# Remodelling an Antibody Fv Against Cellulose Synthase Operon Protein C

The target is cellulose synthase operon protein C from Gammaproteobacteria, possibly one domain of it.

Target sequence: MSARQDDSEAVGALGQAYSQRGDRARAVAQFEKALAMAPHSSSRDKWESLLKVNRYWLLIQQGDAALKANNLAQAERFYQQARAVDNTDSYAVLGLGGCGDGAQR

Starting antibody, heavy chain (HC) and light chain (LC): VH: EVQLVESGGGLVQPGGSLRLSCATSGFTFSDYGMSWVRQPPGKALEWLGFIRSKRFGETTEYSASVKGRFSISRDNSQSILYLQMNTLRAEDSATYYCARIKRELYAMDYWGQGTSVTVSS VL: DIVMTQSPSSLAVSAGEKVTMSCKSSQSLLKSSLKVARLAWYQQKPGQSPKLLIYWAFLQYSGVPDRFTGSGSGTDFTLTINGVQAEDLAVYYCKQHVKGITFGGGTKLELK

Structure prediction before any mutation:
């Protein structure tokens, strides 16, 4: 096993630790790094799933923060970006409703 | 530290009503969805329903087993969750827990210690 | 409605052994393109309220020992305890959050 693959597993483990703490931005950065270092790793599917879900929740959190700060245009932009990551989850739709859009349940 | 404390349990006759309370502290209550879960003695956990946070309109969802008989409400100013139970039956006898929903986890991350409800004549 | 089926209903092992238990859902818990299942595991020790152990099928919640691991996707899930300890005596529940919330029937872990 190459030193590069060992390094990528350590980076992925750090990303998982950030995800478990709720640190979405650092989790995203580590999973992106791990995938770039070892794109054919046996951990690839796990890292991709964790990357995608952490990106989604990071964007939702950013939308929520902007909404709380009464920056509705920015909040809408973040929720639309979250919806582009996954358009089947109701939280992005509920967030857009909070911006005064035609939200539904 | 997050705390959830249920109260209001006790002995009640079939057909009766009871209101349970869940007093909360250590977090911004209005920002969280909340759930009720029960457990009959020696049996599995059974989800009853949840109520969404203030931001999401405080809408409720119920399990089929209690829909129409139980209602969930919240007082965000006092940080209290409520369960109104009507038309109680013997099979409603259980320990009742309140739990906080961590929406990002799709899970209940903090639970109260429960309050006991016994429905018997 | 999504039915959650756990097996076995109970099991007994010696301290230090590896334990696995199964949770199966009647529908896929991979609800979205996010590729994580909306599946959680809870531990309930005797006389205590449940505690969250695992979320997204495989991530340990804060403070959960590394010996607890979750795996699986779609409809078939496993909780594994690598090196069971005395304090692990509990009932373990899986739970879905795709359509409402449904718990499995539980797996009771006993130590020999």
């Amino acid at each position: 096993m190459s030193a590069r693959q060992d390094d990528s597993e350590a980076v992925g483990a750090l990303g998982q630790a950030y995800s478990q703490r709720g640190d979405r931005a650092r989790a995203v950065a580590q999973f992106e790094k791990a995938l770039a270092m070892a794109p054919h790793s046996s951990s690839r599917d796990k890292w991709e799933s964790l990357l995608k879900v952490n990106r989604y929740w990071l964007l939702i959190q950013q939308g929520d923060a902007a909404l709380k700060a009464n920056n509705l245009a920015q909040a809408e932009r973040f929720y639309q970006q979250a919806r582009a990551v996954d358009n089947t989850d109701s939280y992005a739709v509920l967030g857009l409703g909070g911006c005064g859009d035609g939200a539904q349940r | 530290e997050v705390q959830l404390v249920e109260s209001g349990g006790g002995l009640v006759q079939p057909g009766g009503s009871l209101r349970l309370s869940c007093a909360t502290s250590g977090f911004t209550f209005s920002d969280y969805g909340m759930s009720w879960v029960r457990q009959p003695p020696g049996k599995a956990l059974e989800w009853l329903g949840f109520i969404r946070s203030k931001r999401f309109g405080e809408t409720t969802e119920y399990s089929a087993s209690v829909k129409g008989r139980f209602s969930i409400s919240r007082d965000n100013s006092q940080s209290i969750l409520y369960l109104q139970m009507n038309t109680l039956r013997a099979e409603d006898s259980a320990t009742y827990y309140c739990a906080r929903i961590k929406r990002e986890l799709y899970a209940m991350d903090y639970w109260g210690q429960g309050t006991s409800v016994t429905v018997s004549s | 409605d999504i039915v959650m089926t756990q097996s076995p209903s109970s099991l007994a092992v010696s301290a230090g052994e590896k334990v696995t238990m199964s949770c199966k859902s009647s529908q896929s818990l991979l609800k979205s393109s996010l590729k994580v299942a909306r599946l959680a595991w809870y531990q309930q020790k005797p006389g205590q309220s449940p505690k969250l152990l695992i979320y997204w099928a495989f991530l340990q919640y804060s403070g959960v020992p590394d010996r607890f691991t979750g795996s699986g996707s779609g409809t078939d899930f496993t909780l594994t305890i690598n090196g069971v300890q005395a304090e692990d005596l509990a009932v373990y529940y899986c739970k879905q959050h795709v359509k409402g919330i449904t718990f499995g029937g539980g797996t009771k872990l006993e130590l020999k």

Structures and outcomes alike are computed at the binding interface, not measured.

## 1. HC R103Y and LC F58H

The starting antibody is the first baseline, with residues numbered sequentially along each chain. HC R103, in CDR-H3, packs against target W57 and Y91 and forms a salt bridge with target D64. LC F58, in CDR-L2, lies against target K46 and L50. The variant carries R103Y and F58H together. Predicted binding to the target shows a large loss relative to the baseline, which stays in place. The model finds no dependable placement for either new side chain. Tyrosine cannot replace arginine's positive charge, a likely contributor, but the two mutations are not separated here.

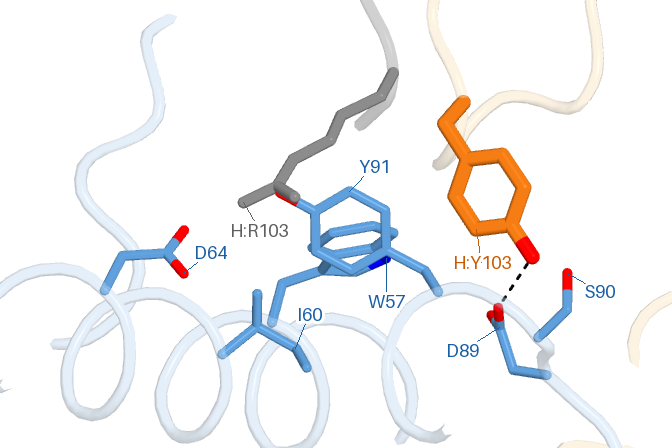
HC R103Y near target W57, D64 and Y91, with the old side chain in gray, the new one in orange and the target's residues in blue. Throughout, dashed lines are the polar contacts of just the one model drawn; the description keeps to bonds found in a majority of the models.

## 2. HC Y106R and LC V36Q

HC Y106, also in CDR-H3, packs on target W57 and hydrogen-bonds to target D89. LC V36, in CDR-L1, packs on target S49 and V53. Y106R and V36Q replace both. Judged against the baseline, the pair confers much weaker predicted binding, and neither mutation is kept. Again no reliable pose emerges. Arginine could in principle pair with acidic D89, but it lacks tyrosine's aromatic ring, which may matter beside W57. How much V36Q contributes is unknown.

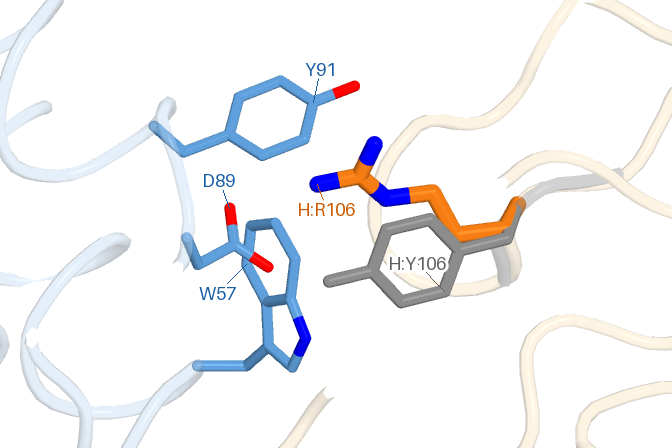
HC Y106R laid onto the earlier design's pose, with target W57, D89 and Y91.

## 3. LC K35L and LC V36Q

Here V36Q returns beside a different partner, K35L. In the baseline, the backbone of LC K35 hydrogen-bonds to target S49, while the V36 side chain packs on S49 and V53. Per the model, the double mutation probably impairs recognition of the target severely, so the baseline is unchanged. The new residues have no trustworthy position, and the contacts cannot say which mutation does the damage. One possibility is that swapping a greasy side chain for a polar one at 36 weakens the packing near V53.

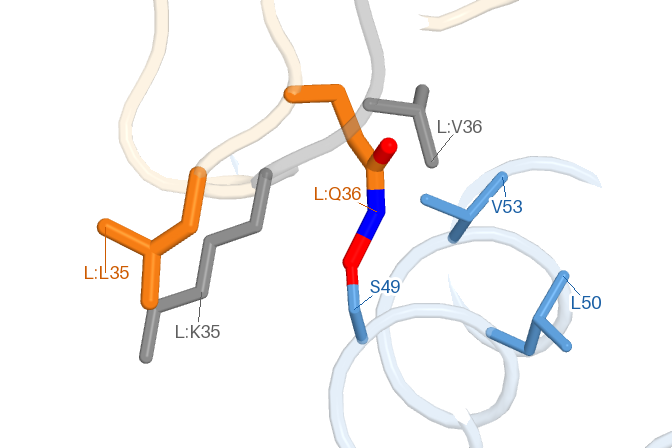
LC V36Q and K35L, with target S49, L50 and V53.

## 4. HC F56Y and LC S32N

HC F56, in CDR-H2, packs on target L94. LC S32, in CDR-L1, has no steady contact with the target. The variant combines F56Y with S32N. With both engineered in, the target is expected to find this binder a plainly tighter partner, and HC Y56 and LC N32 join the baseline. Y56 now packs on target Y91 as well as L94, whereas N32 still touches nothing steadily. LC Y55 loses its hydrogen bond to the backbone of target S19. The wider aromatic contact is a plausible source of the gain, though S32N is not tested alone.

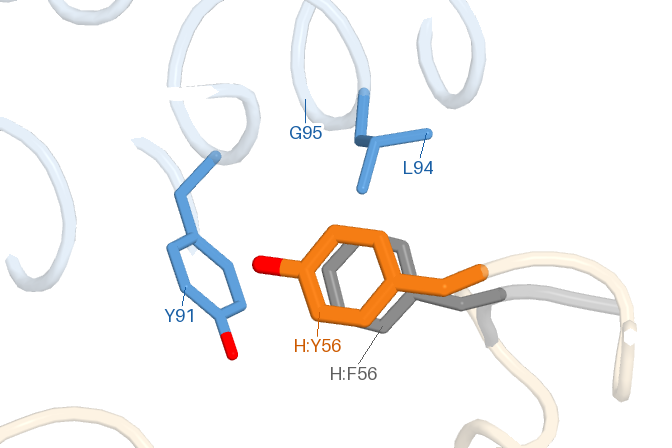
HC F56Y, with target Y91, L94 and G95.

## 5. HC L105F

HC L105, in CDR-H3, makes only marginal contact with target R24. L105F puts an aromatic ring there. The modelled interaction between target and variant suffers, plainly but not drastically, and L105 stays. F105 makes no steady contact, while HC D31 gains a salt bridge with target K68. That extra ion pair evidently does not compensate. The contacts leave the loss unexplained; the bulkier ring may simply be harder to accommodate.

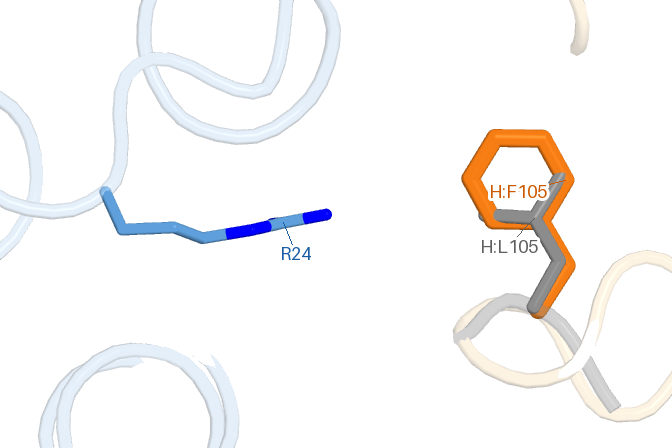
HC L105F, with target R24.

## 6. HC R55K

HC R55, in CDR-H2, forms a salt bridge with target D64 and a hydrogen bond to target Y79. R55K keeps the positive charge but changes the group that carries it. This variant shows plainly poorer predicted binding, so R55 remains. K55 retains the salt bridge to D64 but loses the hydrogen bond to Y79. In the light chain, L59 trades packing on target Q20 for packing on L50. Lysine has fewer hydrogen-bonding groups than arginine, which probably explains the lost bond and perhaps the weaker result.

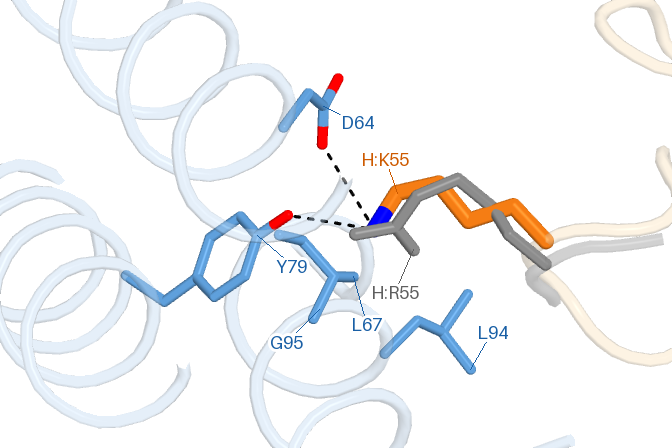
HC R55K, with target D64, L67 and Y79.

## 7. HC R55K and HC Y56F

R55K now comes with a change at its neighbour, Y56F. In the baseline, R55 reaches target D64 and Y79, and Y56 packs on target Y91 and L94. Examined for predicted binding, this variant shows a large loss relative to the baseline, and both mutations are dropped. K55 keeps its salt bridge to D64, F56 packs on L94 alone, and HC E104 loses a hydrogen bond to target Q61. The drop is larger than for R55K by itself, so Y56F appears to add to the harm in this setting, perhaps through the lost contact with Y91.

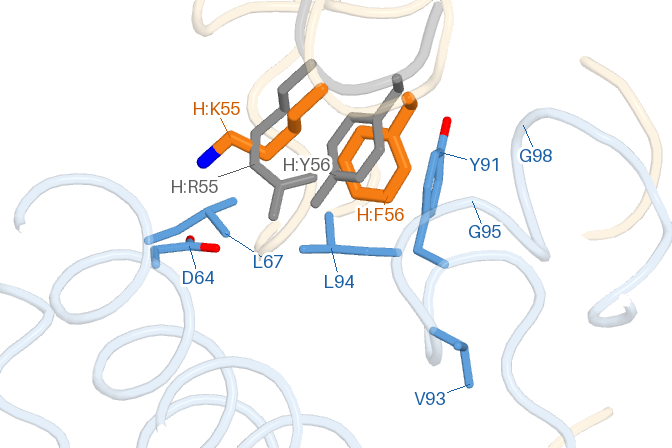
HC R55K and Y56F, with target D64, Y91 and L94.

## 8. HC D31S and HC Y56F

Y56F is tried again, this time with D31S in CDR-H1. HC D31 has no steady target contact in the baseline, and Y56 packs on target Y91 and L94. Judged against that baseline, the pair confers much diminished predicted binding, so D31 and Y56 stay. S31 also touches nothing steadily, and F56 still packs on both Y91 and L94. The listed contacts therefore do not explain the size of the loss, nor do they divide it between the two mutations.

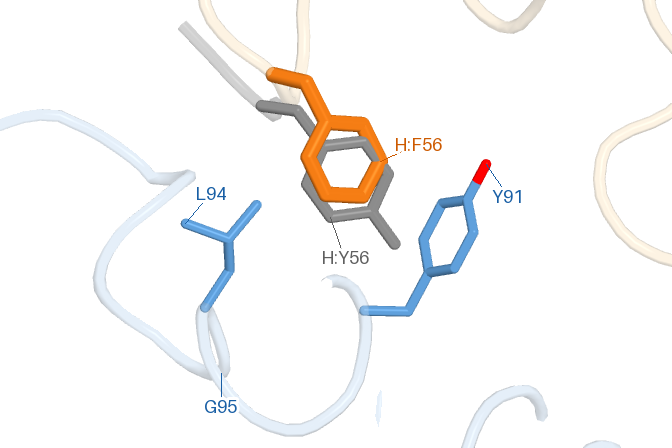
HC Y56F, with target Y91, L94 and G95.

## 9. HC R55K and LC V36D

R55K appears once more, now with V36D in CDR-L1. The baseline has HC R55 on target D64 and Y79, and LC V36 packing on target S49 and V53. Per the model, this pair probably enhances recognition of the target by a wide margin; HC K55 and LC D36 enter the baseline. K55 keeps D64 and gives up Y79, while D36 makes only slight contact with S49. Nearby, LC A37 packs on V53 and LC R38 on D89, and HC Y106 gains a hydrogen bond to W57, although the LC K35 backbone loses its bond to S49. Since R55K alone is predicted to hurt, the gain seems to depend on V36D, by itself or in combination. Why aspartate helps is not clear from its own contacts.

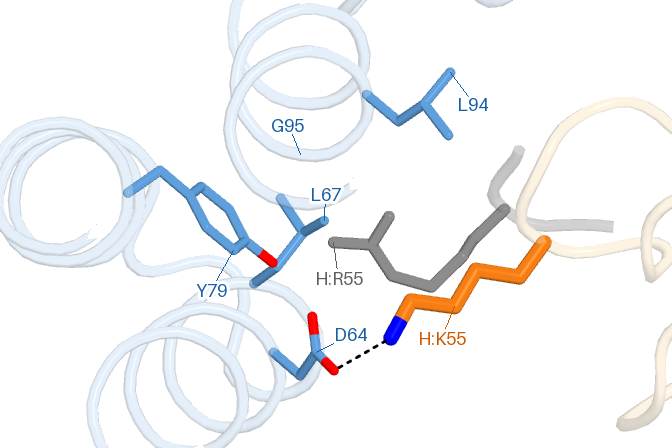
HC R55K, with target D64, L67 and Y79.

## 10. HC Y106P

HC Y106 now hydrogen-bonds to target W57 and D89 and packs on both. Y106P tests this position alone. If proline is engineered in, the target is predicted to find the binder a far looser partner, and Y106 is retained. The whole pose shifts: P106 packs on target Y91, HC Y56 loses Y91 and L94, and HC R103 loses its packing on Y91. Proline has neither an aromatic ring nor a hydroxyl, so it cannot reproduce tyrosine's contacts, and its rigidity may also disturb the loop.

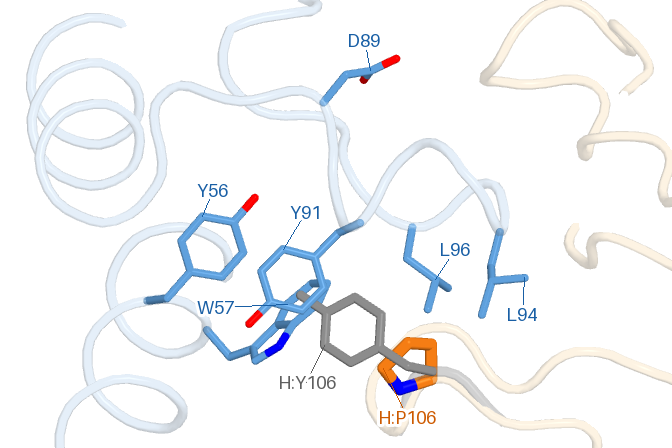
HC Y106P, with target W57, D89 and Y91.

## 11. HC Y56L

HC Y56 packs on target Y91 and L94. Y56L exchanges its ring for a smaller, aliphatic side chain. The modelled interaction with the target benefits, a plain gain, and HC L56 enters the baseline. L56 keeps both contacts. Around it, HC R52 now packs on L94 and HC K55 on Y91, while HC R103 moves its salt bridge from target D64 to D89. A likely reason is that leucine stays hydrophobic while taking less room, letting neighbouring side chains share the patch.

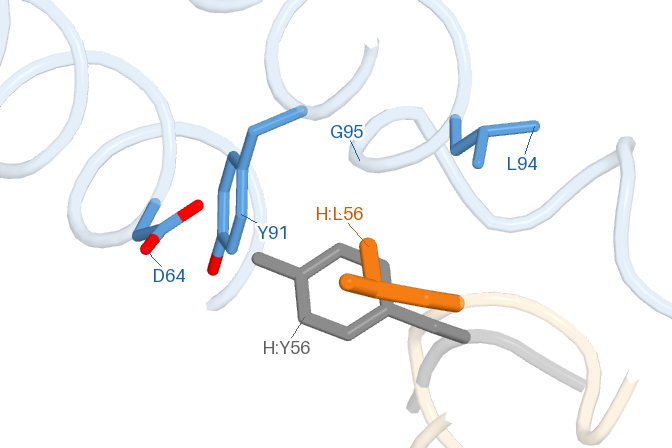
HC Y56L, with target D64, Y91 and L94.

## 12. LC L34M

LC L34, in CDR-L1, packs on target K52, V53, Y56 and D86, and its backbone hydrogen-bonds to D86. L34M substitutes another hydrophobic side chain. The variant shows essentially unchanged predicted binding, and the baseline keeps L34. M34 gives up K52 but retains the other packing contacts and the backbone bond. The similar size and greasiness of the two residues probably account for the tolerance.

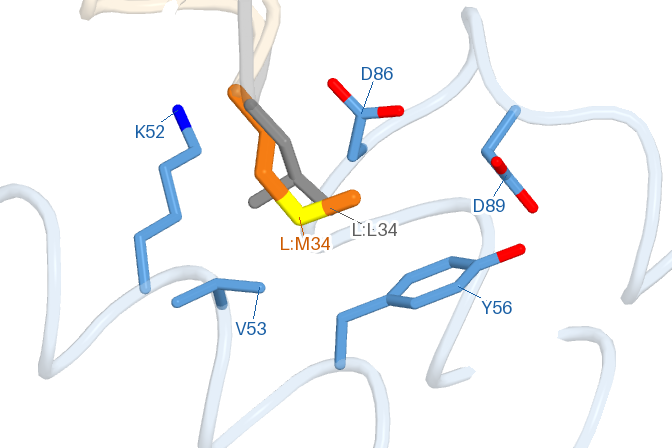
LC L34M, with target K52, V53, Y56 and D86.

## 13. HC Y106K and LC Y55R

HC Y106 still bonds to and packs on target W57 and D89. LC Y55, a framework residue, only grazes target S19 and Q20. Y106K and Y55R add two positive charges. In predicted binding, the result is a large loss relative to the baseline, and neither is kept. The model cannot place the new side chains with any certainty. Lysine might attract D89 but brings no ring to W57, a plausible problem at 106; the share due to Y55R is unresolved.

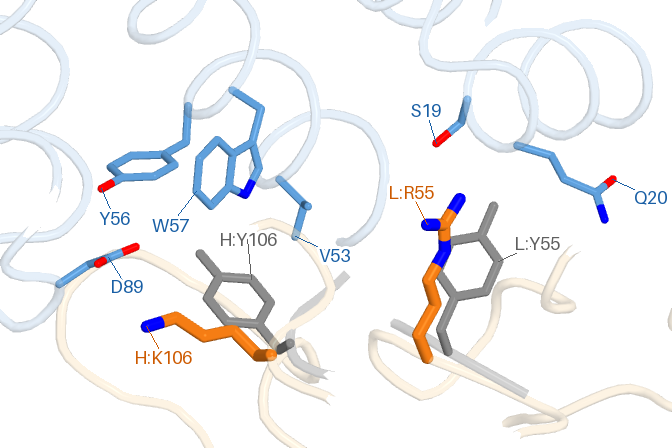
HC Y106K and LC Y55R, with target S19, Q20, W57 and D89.

## 14. HC E104Q and LC L59F

HC E104, in CDR-H3, forms a salt bridge with target R24 and packs on target W57. LC L59, in CDR-L2, packs on target Q16 and L50. The variant carries E104Q and L59F. Judged against the baseline, it confers far weaker predicted binding, so both original residues stay. Q104 still packs on W57 but has no salt bridge, and F59 keeps Q16 and L50 while neighbouring LC F58 loses L50. Glutamine's missing negative charge is a likely part of the loss, though L59F may contribute.

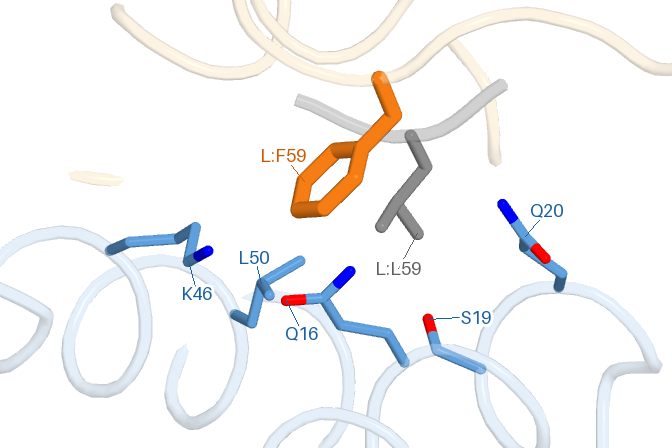
LC L59F, with target Q16, Q20, K46 and L50.

## 15. HC K55A and HC Y106R

HC K55 holds target D64 by a salt bridge and packs on target Y91 and G95; HC Y106 engages W57 and D89. K55A and Y106R change both. Per the model, the pair probably impairs recognition of the target badly, and the baseline stands. A55 has no steady contact. R106 does form a salt bridge with D89, but HC R103 loses its own to D89 and its hydrogen bond to S90. Alanine removes the charge facing D64, a probable cost, while the new arginine may merely compete with R103.

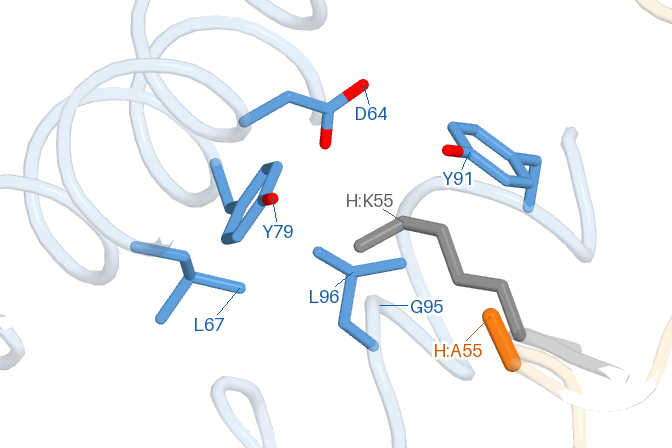
HC K55A, with target D64, Y79, Y91 and G95.

## 16. HC R103K and LC F58L

HC R103 now forms a salt bridge with target D89, hydrogen-bonds to S90 and packs on Y91. LC F58 packs on target K46 and L50. The mutations are R103K and F58L. With both in place, the target is predicted to find the binder a much looser partner, and neither is adopted. The pose shifts: K103 pairs with D64 and packs on W57 and Y91, while L58 keeps only L50. HC E104 also loses its salt bridge to R24. Charge alone apparently does not replace arginine here, although F58L could share the blame.

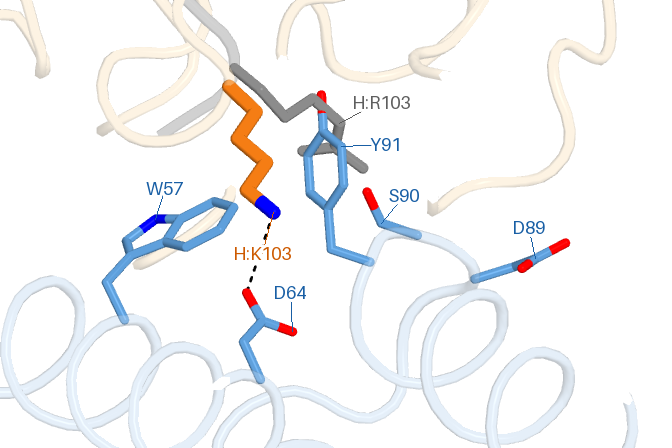
HC R103K, with target W57, D64, D89 and Y91.

## 17. LC S33T and LC Q60E

LC S33, in CDR-L1, hydrogen-bonds to target D86 and packs on D86 and T88. The backbone of LC Q60, in CDR-L2, hydrogen-bonds to target Q20. S33T and Q60E are made together. The modelled interaction with the target is essentially unaffected, and the baseline remains. T33 touches K52, D86 and T88 only lightly. E60 keeps the backbone bond and adds a side-chain bond to Q20, and LC K31 gains a salt bridge with target E48. These gains may offset the weaker contact at 33.

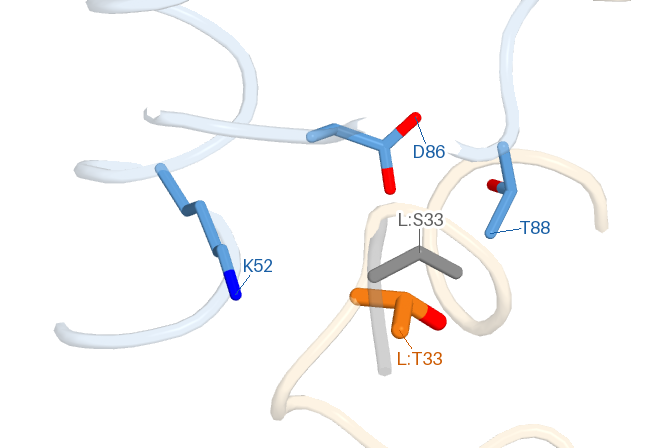
LC S33T, with target K52, D86 and T88.

## The final design

The overall best is the baseline set by HC Y56L. Relative to the start it carries HC R55K and F56L and LC S32N and V36D, and its predicted binding is far better.

Final antibody, heavy and light chains: VH: EVQLVESGGGLVQPGGSLRLSCATSGFTFSDYGMSWVRQPPGKALEWLGFIRSKKLGETTEYSASVKGRFSISRDNSQSILYLQMNTLRAEDSATYYCARIKRELYAMDYWGQGTSVTVSS VL: DIVMTQSPSSLAVSAGEKVTMSCKSSQSLLKNSLKDARLAWYQQKPGQSPKLLIYWAFLQYSGVPDRFTGSGSGTDFTLTINGVQAEDLAVYYCKQHVKGITFGGGTKLELK

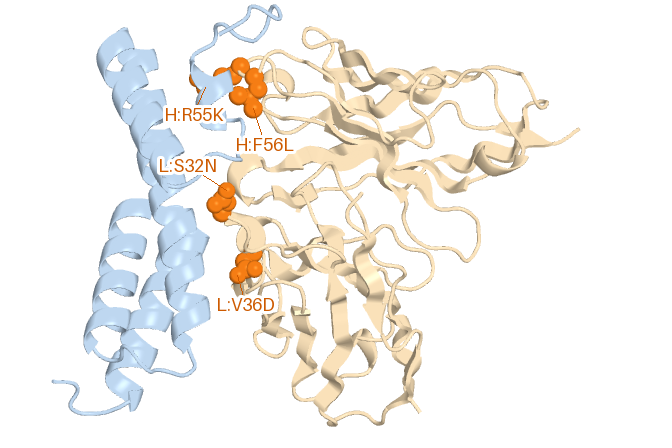
The whole final complex, with the target in pale blue, the binder in pale orange and the side chains that differ from the start as orange spheres.

## What this target wants from a binder

The predictions favor a heavy chain that combines charge with aromatic and greasy contacts. Position 106 wants tyrosine, against target W57 and D89: proline fails alone, and arginine and lysine fail in combinations. Position 103 favors arginine, near D64, D89 and Y91, and 104 favors glutamate, facing R24, though their replacements were always tested with light-chain changes. Position 55 wants a positive charge for D64. Arginine beats lysine in the early background, yet lysine sits in the final design. At 56, leucine suits Y91 and L94 best; phenylalanine's later failures came with partners. At 105, leucine is preferred to phenylalanine.

In the light chain, the predictions favor a hydrophobic residue at 34, where leucine and methionine serve equally. W56, F58 and L59 supply further greasy contact around L50, and changes at 58 and 59 coincide with losses but are never isolated. Aspartate at 36 accompanies the largest single gain, whereas glutamine there appears only in failing pairs. Positions 33 and 60 tolerate their joint change.

What to avoid, then, is removing the ring at HC 106, giving up charges that face D64 or R24, or assuming that one matching charge can stand in for a residue's whole set of contacts.